# Side-chain replacements in a nanobody against L-rhamnose mutarotase

The target is L-rhamnose mutarotase from Pseudomonadota: MPRRYYALDLRDDDAAIAEYERLHQPGNVWPEIAATIHASGIEEMEIFRTGNRLVMVVQVPDDYDVPIKRQVDDPMTHAWEALMDRYQQRLPWAETGQKWVPMARIFSLAETLSAGLSGKKT

The starting nanobody, numbered sequentially like the target, is: QVQLVEYGGGSVQAGGYLRLSCVASGSLSDFDFTGWYRQAPGKERELVASISSSGSTWYADSVKGRFTISRDNAKNTVYLQMNSLKPEDTAVYYCAALGYYPDSYDYWGQGTQVTVSS

Backbone model:
Amino acid sequence: MPRRYYALDLRDDDAAIAEYERLHQPGNVWPEIAATIHASGIEEMEIFRTGNRLVMVVQVPDDYDVPIKRQVDDPMTHAWEALMDRYQQRLPWAETGQKWVPMARIFSLAETLSAGLSGKKT
Amino acid sequence: QVQLVEYGGGSVQAGGYLRLSCVASGSLSDFDFTGWYRQAPGKERELVASISSSGSTWYADSVKGRFTISRDNAKNTVYLQMNSLKPEDTAVYYCAALGYYPDSYDYWGQGTQVTVSS
């Protein structure tokens, strides 16, 4: 199952960071949001934080379209995104309008080992 | 790239009405939501009304029953009809076009001032 990785910042403010984390705990995330993510065909979504930097990991089926796109018709989703906007901060290199910035993989141990095995003569 | 431009702001007395419009330079059908936000001085920006690509609407409790959002896809325009205006509605109003998915882009207008005097 392919994974996609994205980066975003939070405002560098301890209260903002703490509230963002609280809102994403089980029981605090609005049920409509989790249901919408699941209905879009996303198999798993996790968000990790260090300092004010976030990394989101999204797992999708092999034949999932790129970019990730679907019609979202639940207006609670828009209200949630508006709430998240209070805490989020664009990365300096984000394009105009871009929020979550895709991350490129620069190293894979498995690919390195396979390339070494393929290169062996003896 | 989409540009959004707001029209229709101005000054009115309490109990009056205004109609805002937001004209997009590109297709609004590429976004999950188009909506109106407002920001009063010293306050956080808040979502006022939203309309989805299928036409489903949402309103903040503070404006429900007084404001109506609508969309004209042929004109790439979103409207906010504001009735029974109160001084508390005074703010800069922004149009926004948003997507929900991780690879989506969000675009914002420059804002239009609405002033409601008592």

All structures and outcomes here are computed predictions, with no laboratory measurement behind them.

## CDR2 and the target surface around D73

The first design combines S53R and S56A in the binder's CDR2, and should bind more tightly than the starting baseline. Position 53 trades a glancing contact with target Q71 for one with target D73. Position 56 gives up its hydrogen bond to D73 and rests its methyl group against target P75. Binder F33 and the backbone of binder S54 gain contacts with D73, while binder Y101 leaves target I68 and K69. A positive charge near the aspartate may help, but neither replacement is tested alone. Both pass into the baseline.

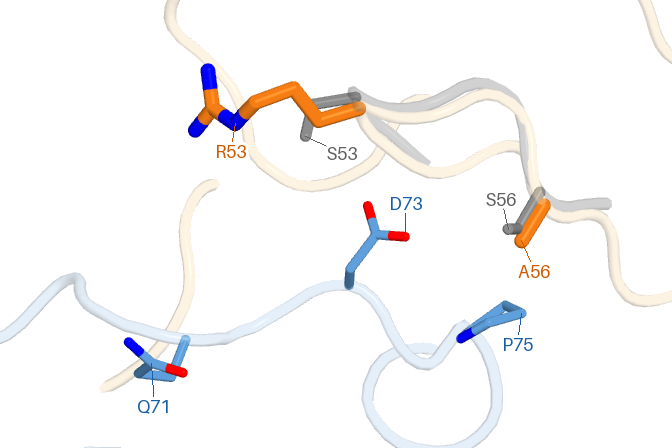
S53R and S56A near target Q71, D73 and P75, with old side chains in gray, new ones in orange and target residues in blue. These views use one predicted model apiece and draw its polar contacts as dashes; the description keeps to bonds found in a majority of the models.

With D32M in CDR1 and A56F in CDR2, predicted recognition of the target is far poorer than in the baseline. Binder D32 only grazes target V72, and A56 lies against target P75. The variant has no reliable docked structure, so its contacts cannot be compared. A phenyl ring may be too bulky beside P75, although the methionine could also be responsible.

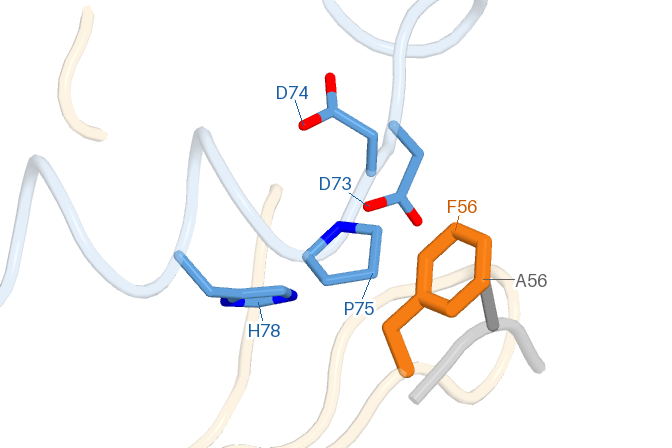
A56F beside target D73, D74, P75 and H78.

Carrying S52T, R53P and S54A, the binder is expected to be severely impaired. In the baseline, binder S52 hydrogen-bonds to both the side chain and backbone of target D73, and binder S54 also bonds to this aspartate. T52 still touches D73 but forms no hydrogen bond, while P53 and A54 make no lasting target contact. Binder F33 also loses target D73 and T77. Dismantling this polar network is a likely cause, and the baseline is kept.

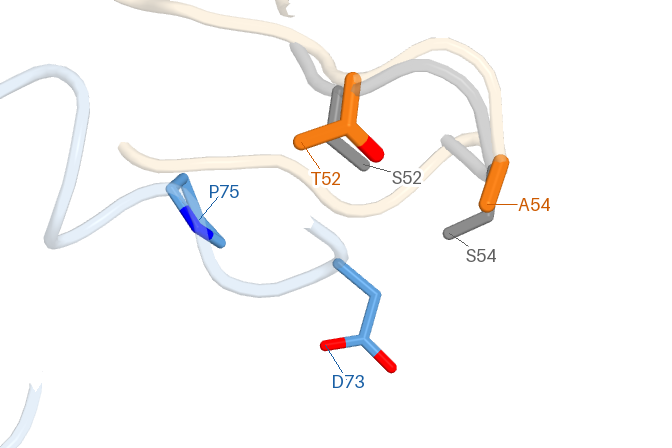
S52T and S54A with target D73 and P75.

Pairing S50D in CDR2 with L98P in CDR3 probably makes a far worse binder. Both original residues meet target H78, the serine through a hydrogen bond and the leucine through nonpolar contact. No dependable arrangement of the complex emerges. Aspartate may be costly to bury here, and proline may distort the base of CDR3, but their effects cannot be separated.

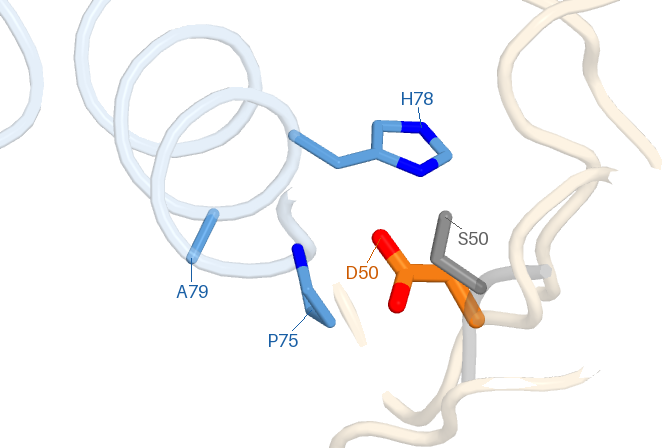
S50D near target P75, H78 and A79.

Once S52L, T57S and Y105M are introduced, the binder is predicted to hold the target much more loosely. Binder T57 merely brushes target P75, whereas S52 bonds to target D73 and Y105, in CDR3, bonds to target E95 and Q98. Leucine and methionine lack the hydroxyl groups of the residues they replace. The variant cannot be placed with confidence, plausibly because separate polar attachments are removed together.

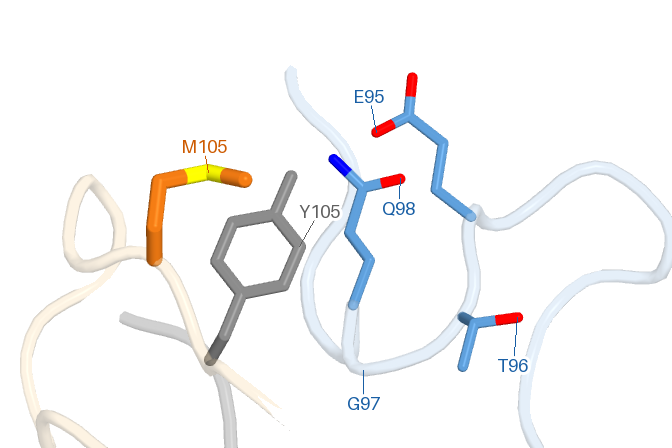
Y105M beside target E95, T96, G97 and Q98.

## CDR3 and the target surface around Y6 and M56

The D103N design should bind more tightly than the baseline. Binder D103 touches and hydrogen-bonds to target Y6, and N103 keeps only the touch. Binder L98 gains target E81, binder Y105 loses some contact with target E95, and binder D106 comes close to the like-charged target D85. These shifts do not clearly explain the gain. Since asparagine is similar in size but neutral, a reasonable inference is that the site disfavors a negative charge. N103 joins the baseline.

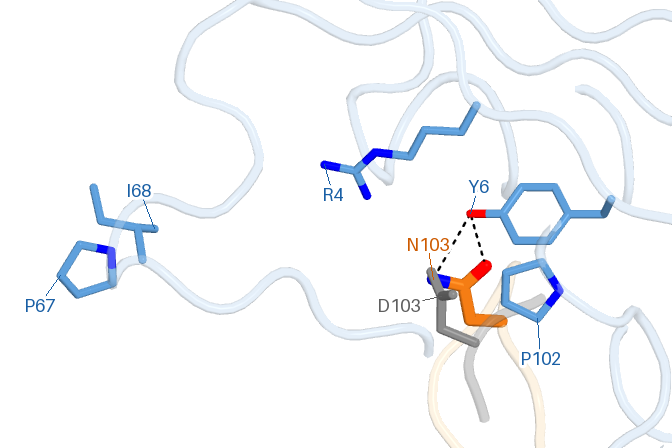
D103N among target R4, Y6, P67, I68 and P102.

In the design with L98S and D106N, modelled recognition is far poorer. Serine at 98 hydrogen-bonds to target H78, replacing the leucine's contacts with H78 and E81. Asparagine at 106 keeps the backbone bond to target G97 and avoids repulsion from target D85, but forfeits the salt bridge to target R90. Binder Y100 and Y101 find new contacts, while binder F33, N103 and Y105 lose interactions with target D73, Y6 and E95, respectively. The new interactions apparently fail to compensate, and neither replacement is retained.

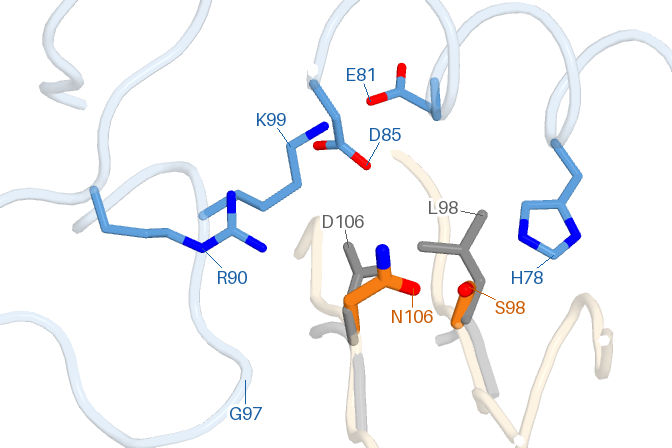
L98S and D106N with target H78, E81, D85, R90, G97 and K99.

Carrying T57N and P102A, the binder is greatly impaired in predicted binding. Binder T57 is marginal to target P75, while binder P102 sits against target I42. The variant yields no trustworthy complex. Alanine offers less nonpolar surface and less backbone restraint than proline, so CDR3 may lose its shape, though an effect of N57 cannot be excluded.

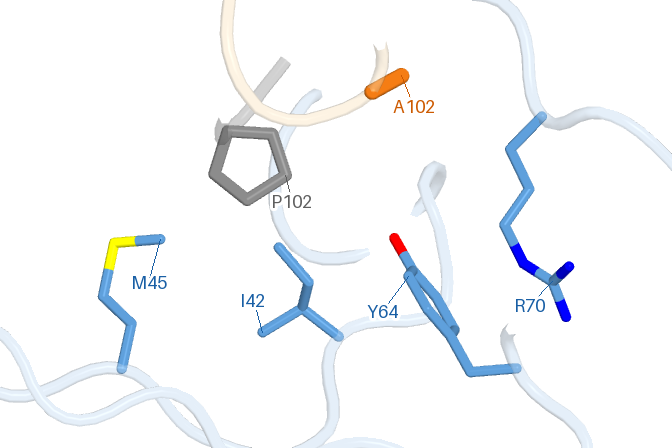
P102A, with the variant laid onto the earlier design's pose, near target I42, M45, Y64 and R70.

The combination of G35I, L98P and Y101I is also expected to be a far worse binder. In the baseline, binder G35 just reaches target H78, L98 covers H78 and E81, and Y101 meets target I37. How the variant would dock remains unresolved. Crowding at 35, a constrained backbone at 98 and loss of the aromatic ring at 101 are all possible causes.

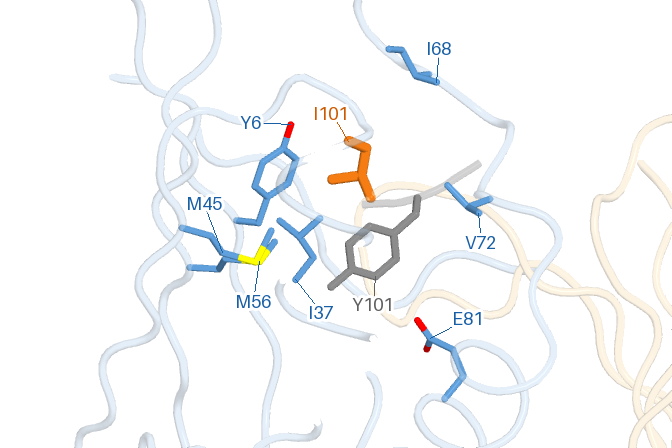
Y101I among target Y6, I37, M45, M56, I68, V72 and E81.

Once A56S, Y101F and S104G are in place, the binder is predicted to hold the target more tightly. The restored serine at 56 stays against target P75. Position 101 moves from target I37 to target M45, M56 and W100, a nonpolar setting that plausibly suits a ring without a hydroxyl. Position 104, previously in faint contact with target G97, Q98 and K99, now skims only G97, and glycine may let the loop turn more freely. Binder Y105 regains contact with target E95. Binder L98 leaves target E81, and binder D106 moves away from both target D85 and R90. All three replacements enter the baseline, with the credit undivided.

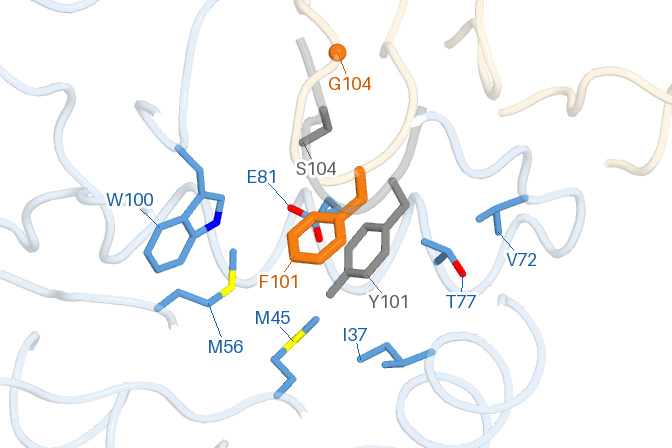
Y101F and S104G with target I37, M45, M56, V72, T77, E81 and W100.

## Binder position 52 and target D73

The design combining S52D and L98Q should bind far less tightly than the baseline. Aspartate puts a negative charge where the serine bonds to target D73, itself negative, and glutamine puts a polar amide where the leucine meets target H78. Either mismatch could explain why no convincing complex is obtained.

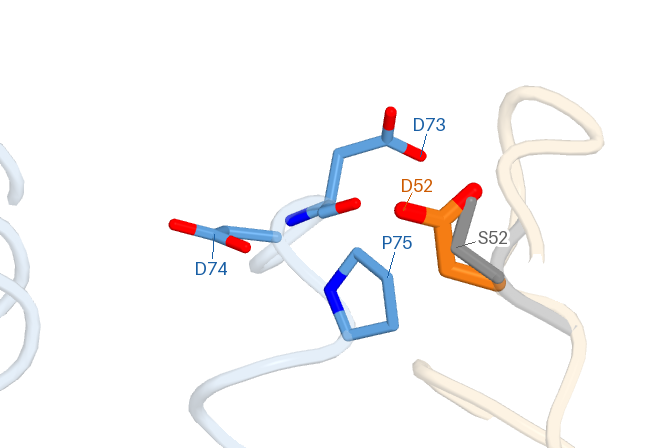
S52D, with the variant laid onto the earlier design's pose, beside target D73, D74 and P75.

With S52N alone, predicted recognition is again far poorer, and the binder finds no well-defined position on the target. This design isolates position 52. Asparagine is neutral and can form hydrogen bonds, so polarity by itself is evidently insufficient. Together with the threonine's failure to bond, this suggests that target D73 needs the small size and precise hydroxyl placement of serine. The baseline keeps S52.

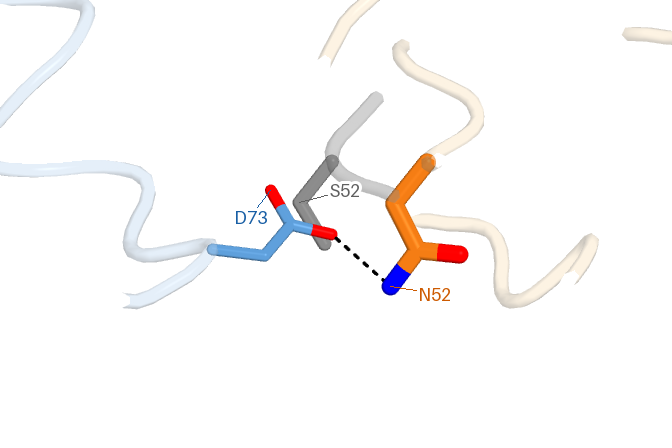
S52N next to target D73.

## CDR3, the target's E95 to W100 segment and the neighboring contacts

Carrying G99L and N103W, the binder is improved in predicted binding. Position 99 has no persistent target contact before or after. In the current baseline, binder N103 hydrogen-bonds to target Y6 and the backbone of target I68, and touches target P67. W103 keeps a bond to Y6, lies against target Y6, I42 and Y64, and forms a backbone bond with target W100. Binder F101 shifts from target M45 and M56 toward T36 and I37, binder L98 regains target E81, and binder R53 loses a contact with target Q71.

The large, neutral indole seems well suited to these aromatic and aliphatic neighbors, in keeping with the earlier benefit of removing the charge at 103. L99 may still contribute through loop shape, and both replacements are carried forward.

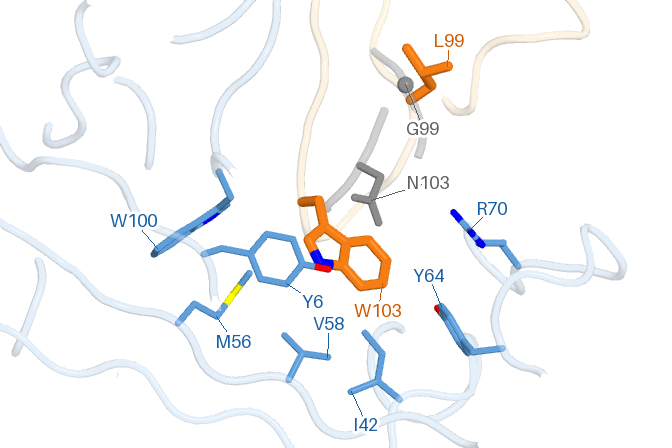
N103W and G99L, with the old binder laid onto the new pose, among target Y6, I42, M56, V58, Y64, R70 and W100.

Y105P on its own probably gives a worse binder. The tyrosine hydrogen-bonds to target E95 and Q98 and lies along G97 and Q98, whereas proline touches only G97. Binder W103 loses its backbone bond with target W100, and binder Y37 and L98 lose contact with target H78. Binder S56, W58 and W103 gain target D73, M76 and M56, respectively, apparently without making up the difference. Both the lost bonds and proline's backbone constraint may matter, and Y105 stays.

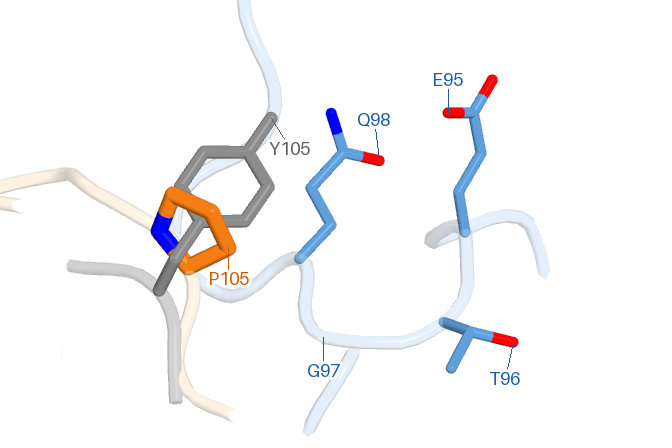
Y105P beside target E95, T96, G97 and Q98.

Once S52V and Y105W are made, the binder is expected to hold the target much more loosely. Valine cannot reproduce the serine's bonds to target D73, and tryptophan, though aromatic, lacks the tyrosine's hydroxyl near target E95 and Q98. The docking is too uncertain to interpret. Given the sensitivity of position 52, this says little about W105 alone.

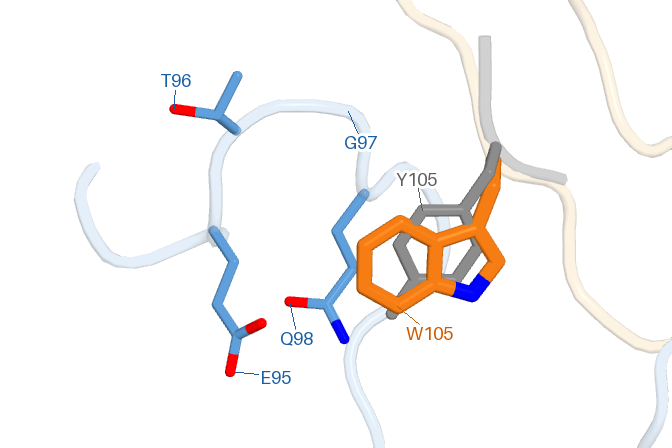
Y105W near target E95, T96, G97 and Q98.

The design with F33D and D106A should bind far less tightly than the baseline. Binder F33, in CDR1, spreads across target V72, D73, D74, P75, T77 and H78. Aspartate removes that broad surface and adds a negative charge near the target's aspartates. Alanine at 106 cannot form the salt bridge to target R90, which the baseline has by now recovered. No credible complex is found, and either loss could contribute.

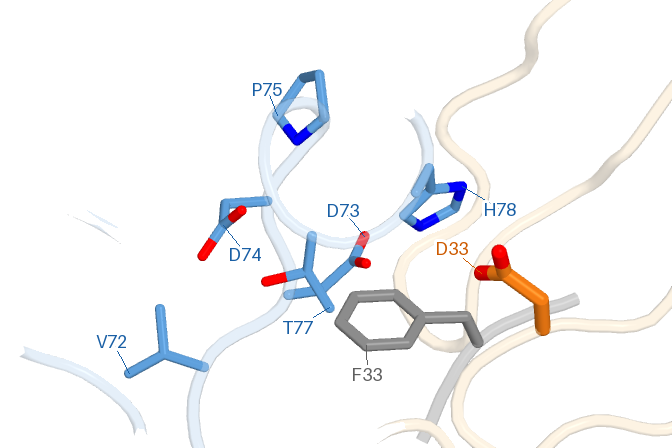
F33D against target V72, D73, D74, P75, T77 and H78.

With S52M, G104M and D106Y, computed recognition is far poorer. In the baseline, binder S52 bonds to target D73, G104 pairs with the backbone of target K99, and D106 pairs with the backbone of target G97 while forming its salt bridge to R90. Each replacement adds bulk at a hydrogen-bonded site, and the variant's placement is unreliable. The change at 52 might be enough to account for this.

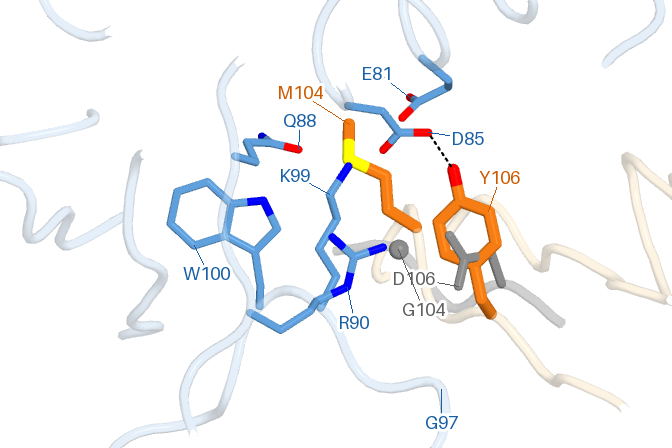
G104M and D106Y with target E81, D85, Q88, R90, G97, K99 and W100.

## What the target asks of a binder

The best design is the baseline established by G99L and N103W. It differs from the start by S53R, G99L, Y101F, D103W and S104G, has a confidently modelled interface, and is predicted to bind far better.

Its sequence is: QVQLVEYGGGSVQAGGYLRLSCVASGSLSDFDFTGWYRQAPGKERELVASISRSGSTWYADSVKGRFTISRDNAKNTVYLQMNSLKPEDTAVYYCAALLYFPWGYDYWGQGTQVTVSS

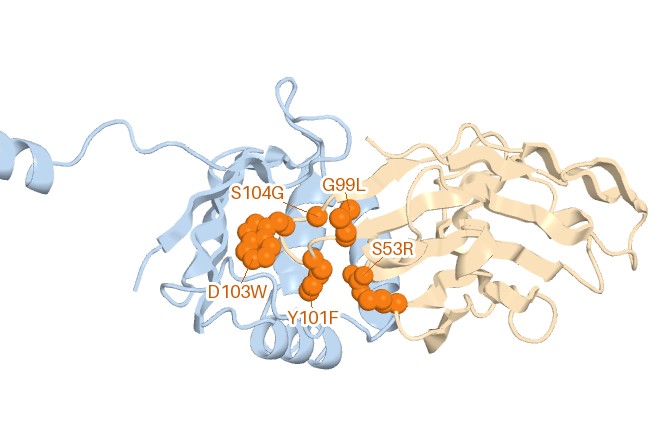
The whole final complex, with the target in pale blue, the binder in pale orange and side chains that differ from the start as orange spheres.

Around target D73, the predictions favor small hydroxyl side chains, above all binder S52, supported by S54. Serine or alanine is accommodated at binder position 56, beside target P75. The target stretch from V72 to H78 is covered by the aromatic binder F33, with binder Y37 and S50 hydrogen-bonding to H78 and binder L98 supplying nonpolar contact.

In CDR3, the predictions favor neutral, largely nonpolar rings: F101 toward target T36 and I37, P102 against target I42 and M45, and W103 among target Y6, I42 and Y64. The backbones of binder W103, G104 and D106 pair with target W100, K99 and G97. Binder Y105 bonds to target E95 and Q98, and D106 offers a negative charge to target R90.

The clearest things to avoid, on these predictions, are replacing S52, leaving aspartate at 103 and putting proline at 105. Designs that replace binder F33, S50, L98, P102 or D106, or put a large ring at 56, also fare much worse, although each carries other replacements that may share the blame.